The target is a phage tail assembly protein from Rhizobium, or possibly one domain of it. The site is a largely helical patch near its C-terminus, and the binder is an antibody Fv.

Target sequence: MKILVNGEEVELTPSEAAELAASAVVAAPTDYSVPKLTVVQRLTDEEAETVYPAMSAMPAKLRFVWDTASEIRSDSEFFGTLQAFLTGTIGPDRAAEVLQPE

Starting Fv: VH: EVQLVQSGAEVKKPGSSVKVSCKASGGSFRNSRISWVRQAPGQGLEWMGGIIIILGMINYAQKFQGRVTITADESTSTAYMELSSLRSEDTAVYYCARSDVRNLDTYFQLDSWGQGTLVTVSS VL: NFMLTQPHSVSESPGKTVTISCTRSSGSIGSDDMYWYQQRPGSAPTTVIYRNDKRPSGVPDRFSGSIDSSSNSASLTISGLKTEDEADYYCQSYEYGLRRYVFGGGTKLTVL

Modelled complex:
């Protein structure tokens, strides 16, 4: 296996290649967590009056996750579910703004 | 590409109910909103309600609140719409239509439509 | 809650340009994105414009969408009109507060 180091090809042993591949998978720069309080604080008062009652329509398990979570990981299924919910409630642009990293 | 196949045409008497099915294939049913839209002969499109599968969230148009029931079965990738207390003015083609709730650009686009189900209500 | 109003019918000759309007009754036209559907007789609708001015794959570039804040309306413009464009056209938006789809009444386009 060969990689570029400072523009030069360097050959790795099988063990070095496996370790590098494992490390590269762990280094995902787009993942983040956002505190639940931050998400709530980013809502306008008008948005909150719409979002809060609408949450009662979510399945009980999803409401439990919301009630107990202190932060929301961007790579979690719950983040995607919450994004789908907010997009339908306050629109795609505001949903993205509310869920952006700190 | 998601394809939607609906159940066949029905003839119903006033006061009865009809349940139309909508089977999805070729994509993620879980990431879908399935909307129900009807069209009376010679008339425009009228949204009845919909379900966002991943959320289990159901919304009905005010006009149909109390008469329409929308459900889904993830195991068969099938959504259902049941309209009760049928009247002659409920004669229409009933469509199911899909939106991708994971795509912010097309979240509200009805990007796939079923073939339509004609429901005729007559005595 | 708002309504979307379209002309009942429009007609134009092949090769010409037609514009179909969609006027919003309350609130700003720019508050919510606009979608346009084509429906040929006996067929389900298909999308020709999404998010005001974007075309799905496979829709010819002679279809275009626009927003006009001064008239509080959206428009679907079809240039180089072909006989195959003869259909009903619907505008659609979404009302967040009531979580509902809003359709215009539809416009029958006749190509002479």
């Amino acid at each position: 296996m060969k990689i570029l180091v400072n523009g030069e090809e360097v050959e790795l042993t099988p063990s070095e290649a496996a370790e590098l591949a494992a490390s590269a998978v762990v280094a995902a720069p787009t993942d983040y967590s956002v505190p639940k309080l931050t998400v709530v604080q980013r809502l306008t008062d008008e948005e909150a009056e719409t979002v809060y009652p609408a949450m009662s329509a979510m399945p009980a398990k999803l409401r439990f996750v919301w009630d107990t979570a202190s932060e929301i990981r961007s790579d979690s299924e719950f983040f995607g579910t919450l994004q789908a919910f907010l997009t339908g409630t306050i629109g795609p642009d505001r949903a993205a703004e509310v869920l952006q990293p700190e | 590409e998601v394809q939607l196949v609906q159940s066949g045409a029905e003839v119903k008497k006033p006061g009865s109910s009809v349940k139309v099915s909508c089977k999805a294939s070729g994509g993620s049913f879980r990431n879908s909103r399935i909307s129900w839209v009807r069209q009376a002969p010679g008339q425009g499109l009228e949204w009845m309600g919909g379900i966002i599968i991943i959320l289990g969230m159901i919304n009905y148009a005010q006009k149909f609140q109390g008469r329409v029931t929308i459900t889904a079965d993830e195991s068969t990738s099938t959504a259902y719409m049941e309209l009760s207390s049928l009247r002659s003015e409920d004669t229409a083609v009933y469509y199911c239509a899909r939106s991708d709730v994971r795509n912010l650009d097309t979240y509200f686009q009805l990007d796939s439509w079923g073939q339509g189900t004609l429901v005729t209500v007559s005595s | 809650n708002f309504m979307l109003t379209q002309p009942h019918s429009v007609s134009e000759s092949p090769g010409k340009t037609v514009t179909i309007s969609c006027t919003r009754s309350s609130g700003s036209i720019g508050s919510d994105d606009m979608y346009w559907y084509q429906q040929r007789p006996g067929s389900a609708p298909t999308t020709v414009i999404y998010r005001n001015d974007k075309r799905p794959s496979g829709v010819p570039d002679r279809f275009s969408g626009s927003i006009d804040s001064s008239s509080n309306s959206a428009s679907l413009t079809i240039s180089g009109l072909k006989t195959e464009d003869e259909a009903d056209y619907y505008c659609q938006s979404y009302e967040y507060g009531l979580r509902r789809y809003v359709f215009g009444g539809g416009t029958k386009l006749t190509v002479l």

Every structure and outcome here comes from computation, and none from measurement. Antibody residues are marked HC (heavy chain) or LC (light chain) and numbered sequentially along each chain; unmarked residues are the target's.

In the starting model, HC Y107 lies across A84, T87 and G88, hydrogen-bonding to the backbone of A84 and G88. HC L104 rests on Q83 and T87, HC L55 and HC M57 meet F85, and HC R30 forms a salt bridge with E77. LC Y96 covers G88 through G91, while LC R99 hydrogen-bonds to T89. Each mutant is made from, and compared with, the best design so far: the incumbent.

The mutant carrying HC R102I, HC L104A and LC R99I is computed to bind less well than the starting design. Alanine cannot reach Q83 and T87, and LC I99 cannot hydrogen-bond to T89. Either loss could be responsible.

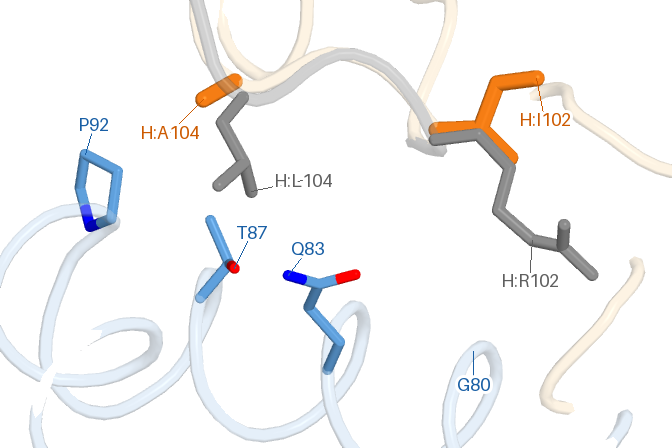
HC L104A and HC R102I near G80, Q83, T87 and P92, with old side chains gray, new ones orange and target residues blue. Dashes in these pictures mark polar contacts in a single prediction; the discussion ignores those that don't recur across predictions.

After HC R102L alone, predicted affinity is higher, and this mutant becomes the incumbent. Arginine only grazes G80, whereas leucine settles against it. A glycine leaves the helix surface exposed, which probably suits a nonpolar partner.

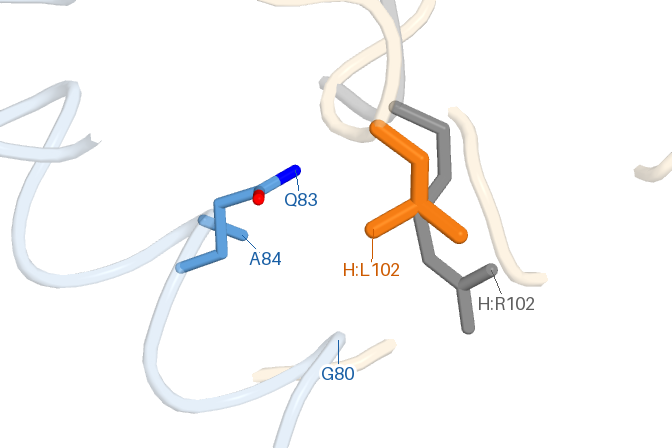
HC R102L beside G80, Q83 and A84.

The HC L102R, HC L104A, LC R100V mutant is predicted to bind less avidly than the incumbent. It undoes the previous substitution, although arginine here touches G80, and gives up the packing of HC L104 against Q83, T87, P92 and A96. LC position 100 makes no stable contact either way.

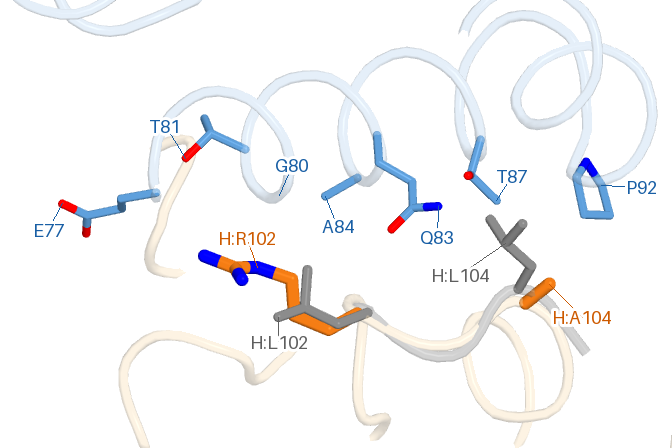
HC L104A and HC L102R with G80, Q83, T87 and P92.

With HC L102K, computed binding compares unfavorably with the incumbent's. Lysine still reaches G80, but HC L55 loses A84, HC L104 loses P92 and LC Y96 loses G88. Reaching the glycine seems insufficient, and a charge here may unsettle the wider fit.

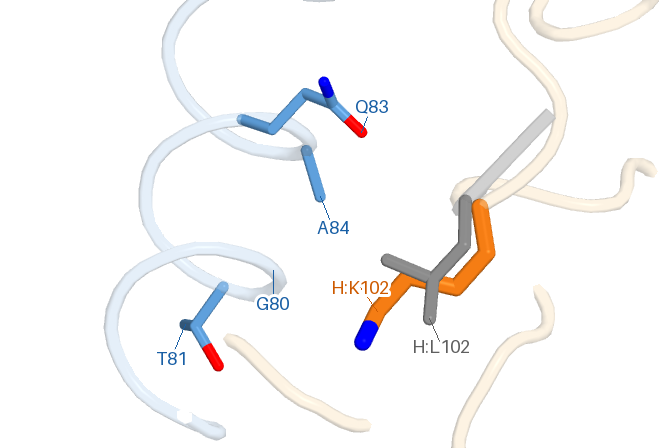
HC L102K with G80, T81, Q83 and A84.

After HC L55W, HC L104R and LC R99W, predicted affinity is much lower. Both tryptophans find additional surface, including P59 and F85, but the T89 hydrogen bond disappears, as does the bond from HC Y107 to G88. HC R104 keeps only A96. The added bulk apparently cannot compensate.

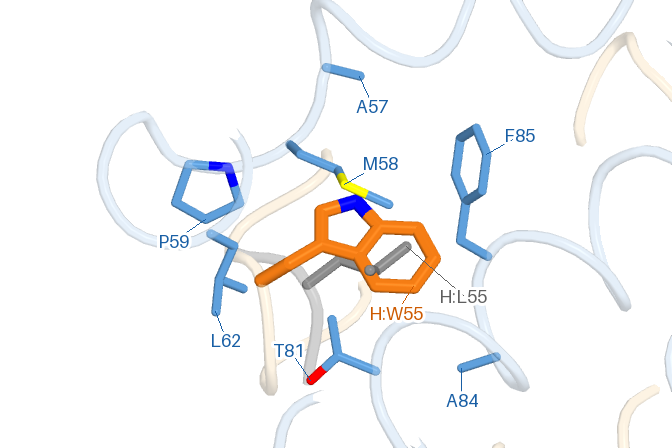
HC L55W among P59, T81, A84 and F85.

The HC L104P mutant is expected to bind less tightly than the incumbent. Leucine spans Q83, T87, P92 and A96, while proline merely brushes P92. This single substitution argues that filling the patch matters, though proline may also constrain the loop.

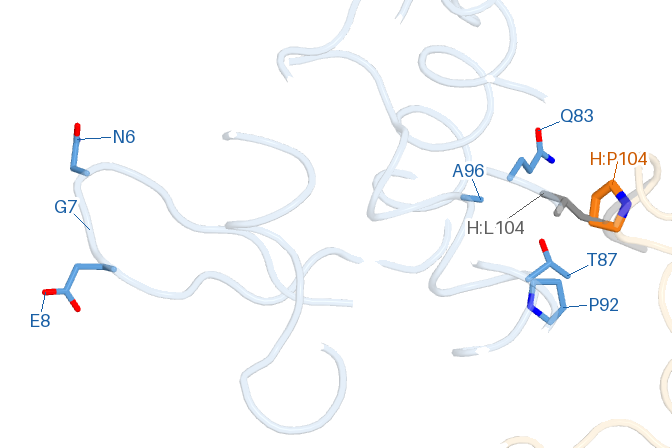
HC L104P facing Q83, T87, P92 and A96.

The mutant carrying HC R30Y, HC L104F, HC Y107T and LC Y96V is modelled to bind less well than the incumbent. The E77 salt bridge becomes a hydrogen bond, and HC T107 retains T87 but neither of tyrosine's bonds to the backbone. HC F104 reaches A95 and LC V96 still meets T89 and G91, so I suspect the polar losses, without being able to separate them from the rest.

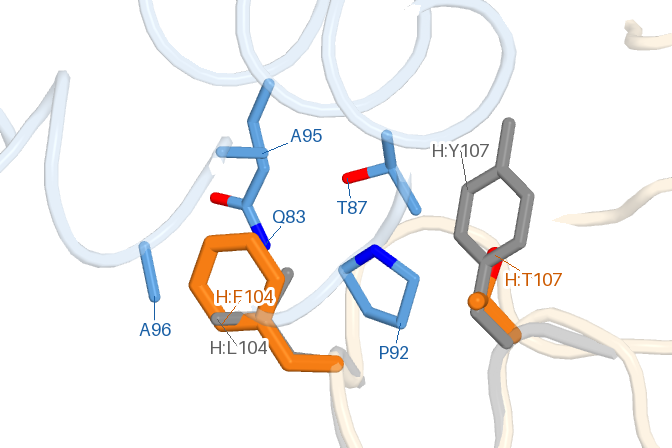
HC L104F and HC Y107T near Q83, T87, P92, A95 and A96, with the old binder superposed on the new pose.

After HC Y107N, LC Y96S and LC R99T, predicted affinity falls sharply. All three shorten side chains gathered around G88 and T89, plausibly stripping the center of the interface. The mutant cannot be placed reliably, so its contacts are unknown.

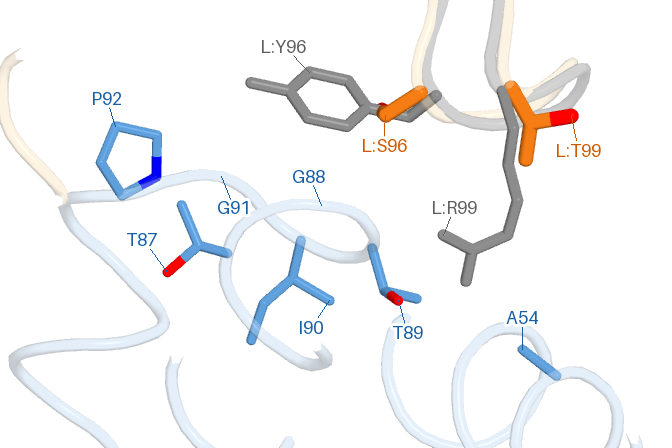
LC Y96S and LC R99T near G88, T89 and G91, with the mutant superposed on the earlier pose.

The HC R33Q, HC D100N, LC R100I mutant is predicted to bind more avidly than the incumbent, and replaces it. None of these positions holds the target, before or after. Elsewhere, HC F108 and LC Y96 gain P92, while HC Y107 loses its bond to G88, among other shifts. Removing these charges may adjust the loops, but the contacts offer no clear explanation.

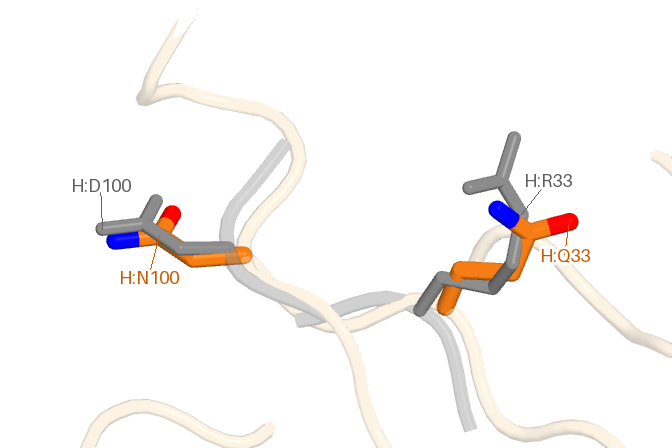
HC R33Q and HC D100N, with no target residue close enough to draw.

Combining HC L102V, HC F108Y, LC R51Y and LC Y94F gives far poorer computed binding, with no dependable placement on the target. In the incumbent, LC R51 pairs with D93, and HC F108 sits against T87, G88 and P92. Tyrosine cannot reproduce that salt bridge, and an extra hydroxyl at HC position 108 might crowd the helix, but both explanations are conjecture.

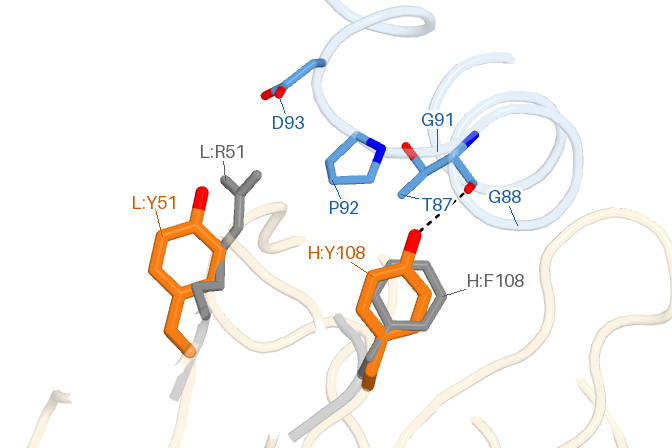
HC F108Y and LC R51Y with T87, G88, P92 and D93.

After HC L55Q, HC L102D and LC R99K, modelled affinity is far lower, and the binding geometry is again uncertain. The leucines facing F85 and G80 give way to polar groups that are costly to bury, and lysine may not reproduce arginine's bond to T89. Any of these could contribute.

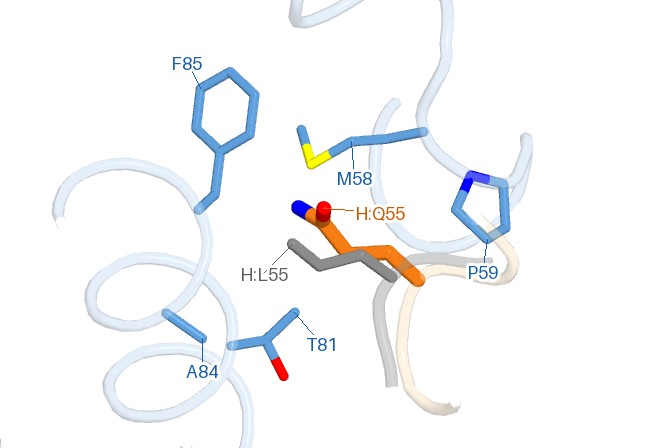
HC L55Q near T81, A84 and F85, with the mutant superposed on the earlier pose.

The HC L104E mutant is expected to bind less avidly than the incumbent. Leucine's packing against Q83, T87 and P92 is replaced by glancing contacts. A carboxylate presumably prefers water to this partly nonpolar surface.

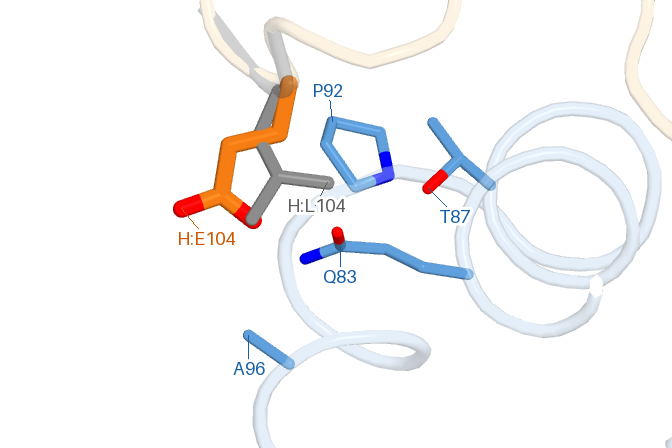
HC L104E opposite Q83, T87, P92 and A96.

With HC L102Y, LC D33M and LC R99L, computed binding is weaker than the incumbent's. Tyrosine maintains contact with G80, but LC L99 trades the T89 hydrogen bond for packing against G88. P92 also loses HC L104, LC R51 and its faint contact with LC position 33, so the damage may be spread out.

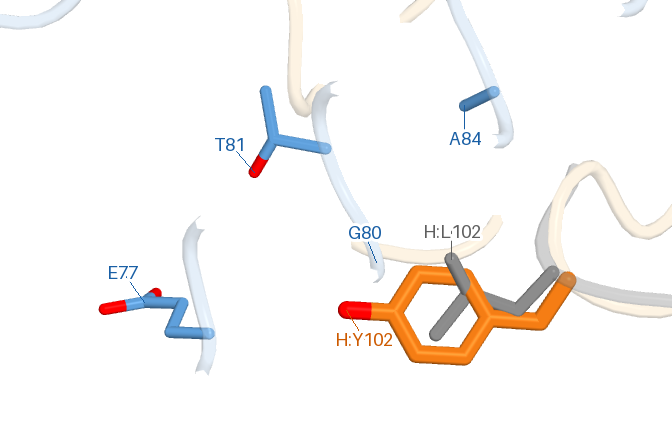
HC L102Y alongside E77, G80, T81 and A84.

After HC I54L and LC G97S, predicted affinity is higher, and both substitutions are kept. Leucine meets T81 just as isoleucine does. Serine gives up glycine's backbone hydrogen bonds to G88 and T89, but LC Y96 now lies against both, and LC R99 gains a bond to the G88 backbone. That rearrangement may outweigh the contacts lost, including some at P92, though neither substitution can be credited alone.

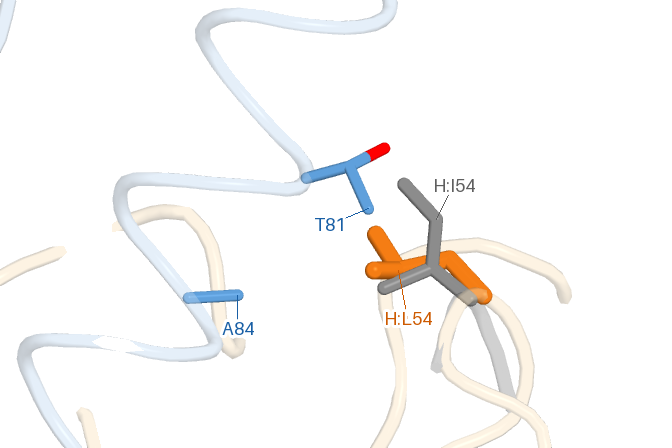
HC I54L beside T81 and A84, with the old binder superposed on the new pose.

The HC S28T, HC L54N mutant is expected to bind less well than the incumbent. HC position 28 has no lasting contact in either form, whereas asparagine only skims T81, where leucine sits closely. Lost packing is the likelier cause.

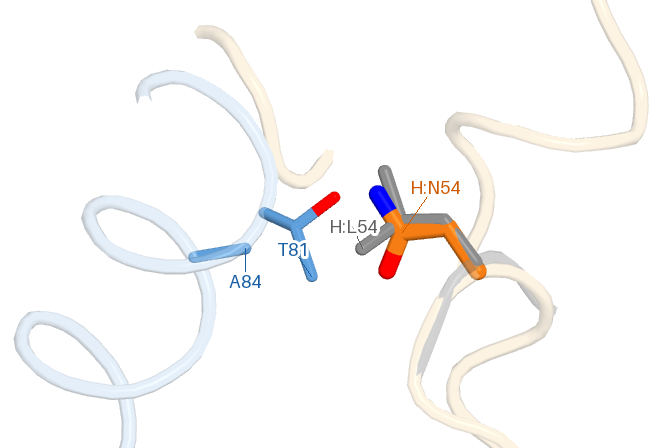
HC L54N beside T81 and A84.

The mutant carrying HC Q33A, HC N100D, HC L104Y and LC E95D is computed to bind better than the incumbent and takes its place. Only the tyrosine touches the target: it keeps Q83 and P92, releases T87, and adds A95 and A96. A broad ring over small side chains is an attractive explanation, but the other substitutions could act indirectly.

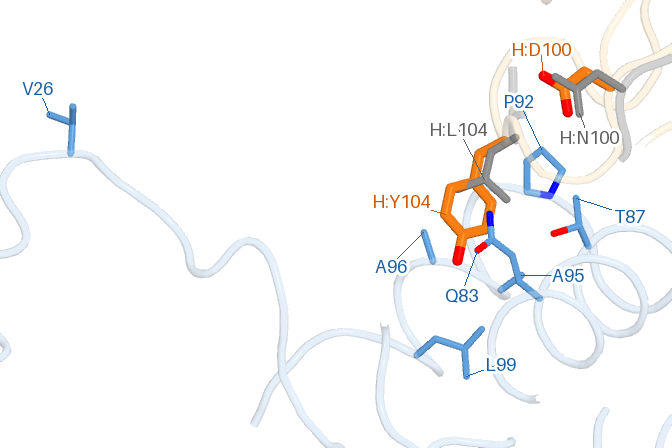
HC L104Y and HC N100D with Q83, T87, P92, A95 and A96.

This last mutant is the best overall, with a confidently modelled interface and far better predicted binding than the start. It carries HC R33A, HC I54L, HC R102L, HC L104Y, LC E95D, LC G97S and LC R100I; HC position 100 is back to aspartate.

Final Fv: VH: EVQLVQSGAEVKKPGSSVKVSCKASGGSFRNSAISWVRQAPGQGLEWMGGIIILLGMINYAQKFQGRVTITADESTSTAYMELSSLRSEDTAVYYCARSDVLNYDTYFQLDSWGQGTLVTVSS VL: NFMLTQPHSVSESPGKTVTISCTRSSGSIGSDDMYWYQQRPGSAPTTVIYRNDKRPSGVPDRFSGSIDSSSNSASLTISGLKTEDEADYYCQSYDYSLRIYVFGGGTKLTVL

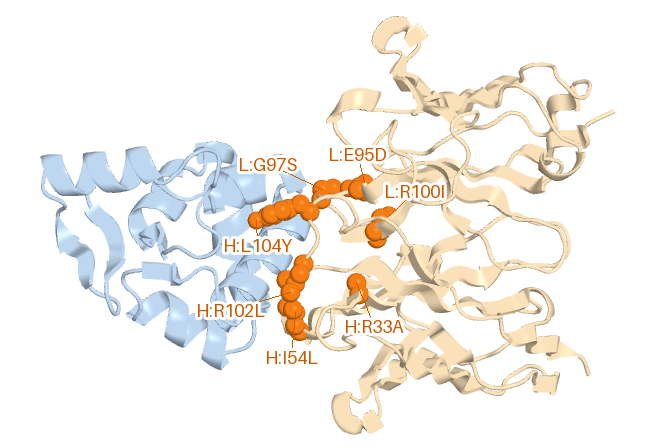
The final complex, with the target pale blue, the binder pale orange and side chains that differ from the start as orange spheres.

The predictions favor substantial, uncharged side chains over this target's helical face. The cleanest evidence is for leucine at HC position 102, against G80, and for leucine over proline or glutamate at HC position 104, between Q83 and P92; tyrosine also fits there in the best design. HC L54 covers T81 and A84, HC L55 and HC M57 cover F85, and HC Y107 and LC Y96 flank G88. Polar groups are favored where they have a partner: HC R30 with E77, LC R51 with D93, LC R99 with T89 and the G88 backbone, and HC Y107 with the A84 backbone.

The predictions discourage charge at HC positions 102 and 104, and small side chains at the latter. They also lean against polar replacements at HC positions 54 and 55, shrinking the central tyrosines, or replacing the paired arginines, although those warnings rest on mutants with several substitutions at once.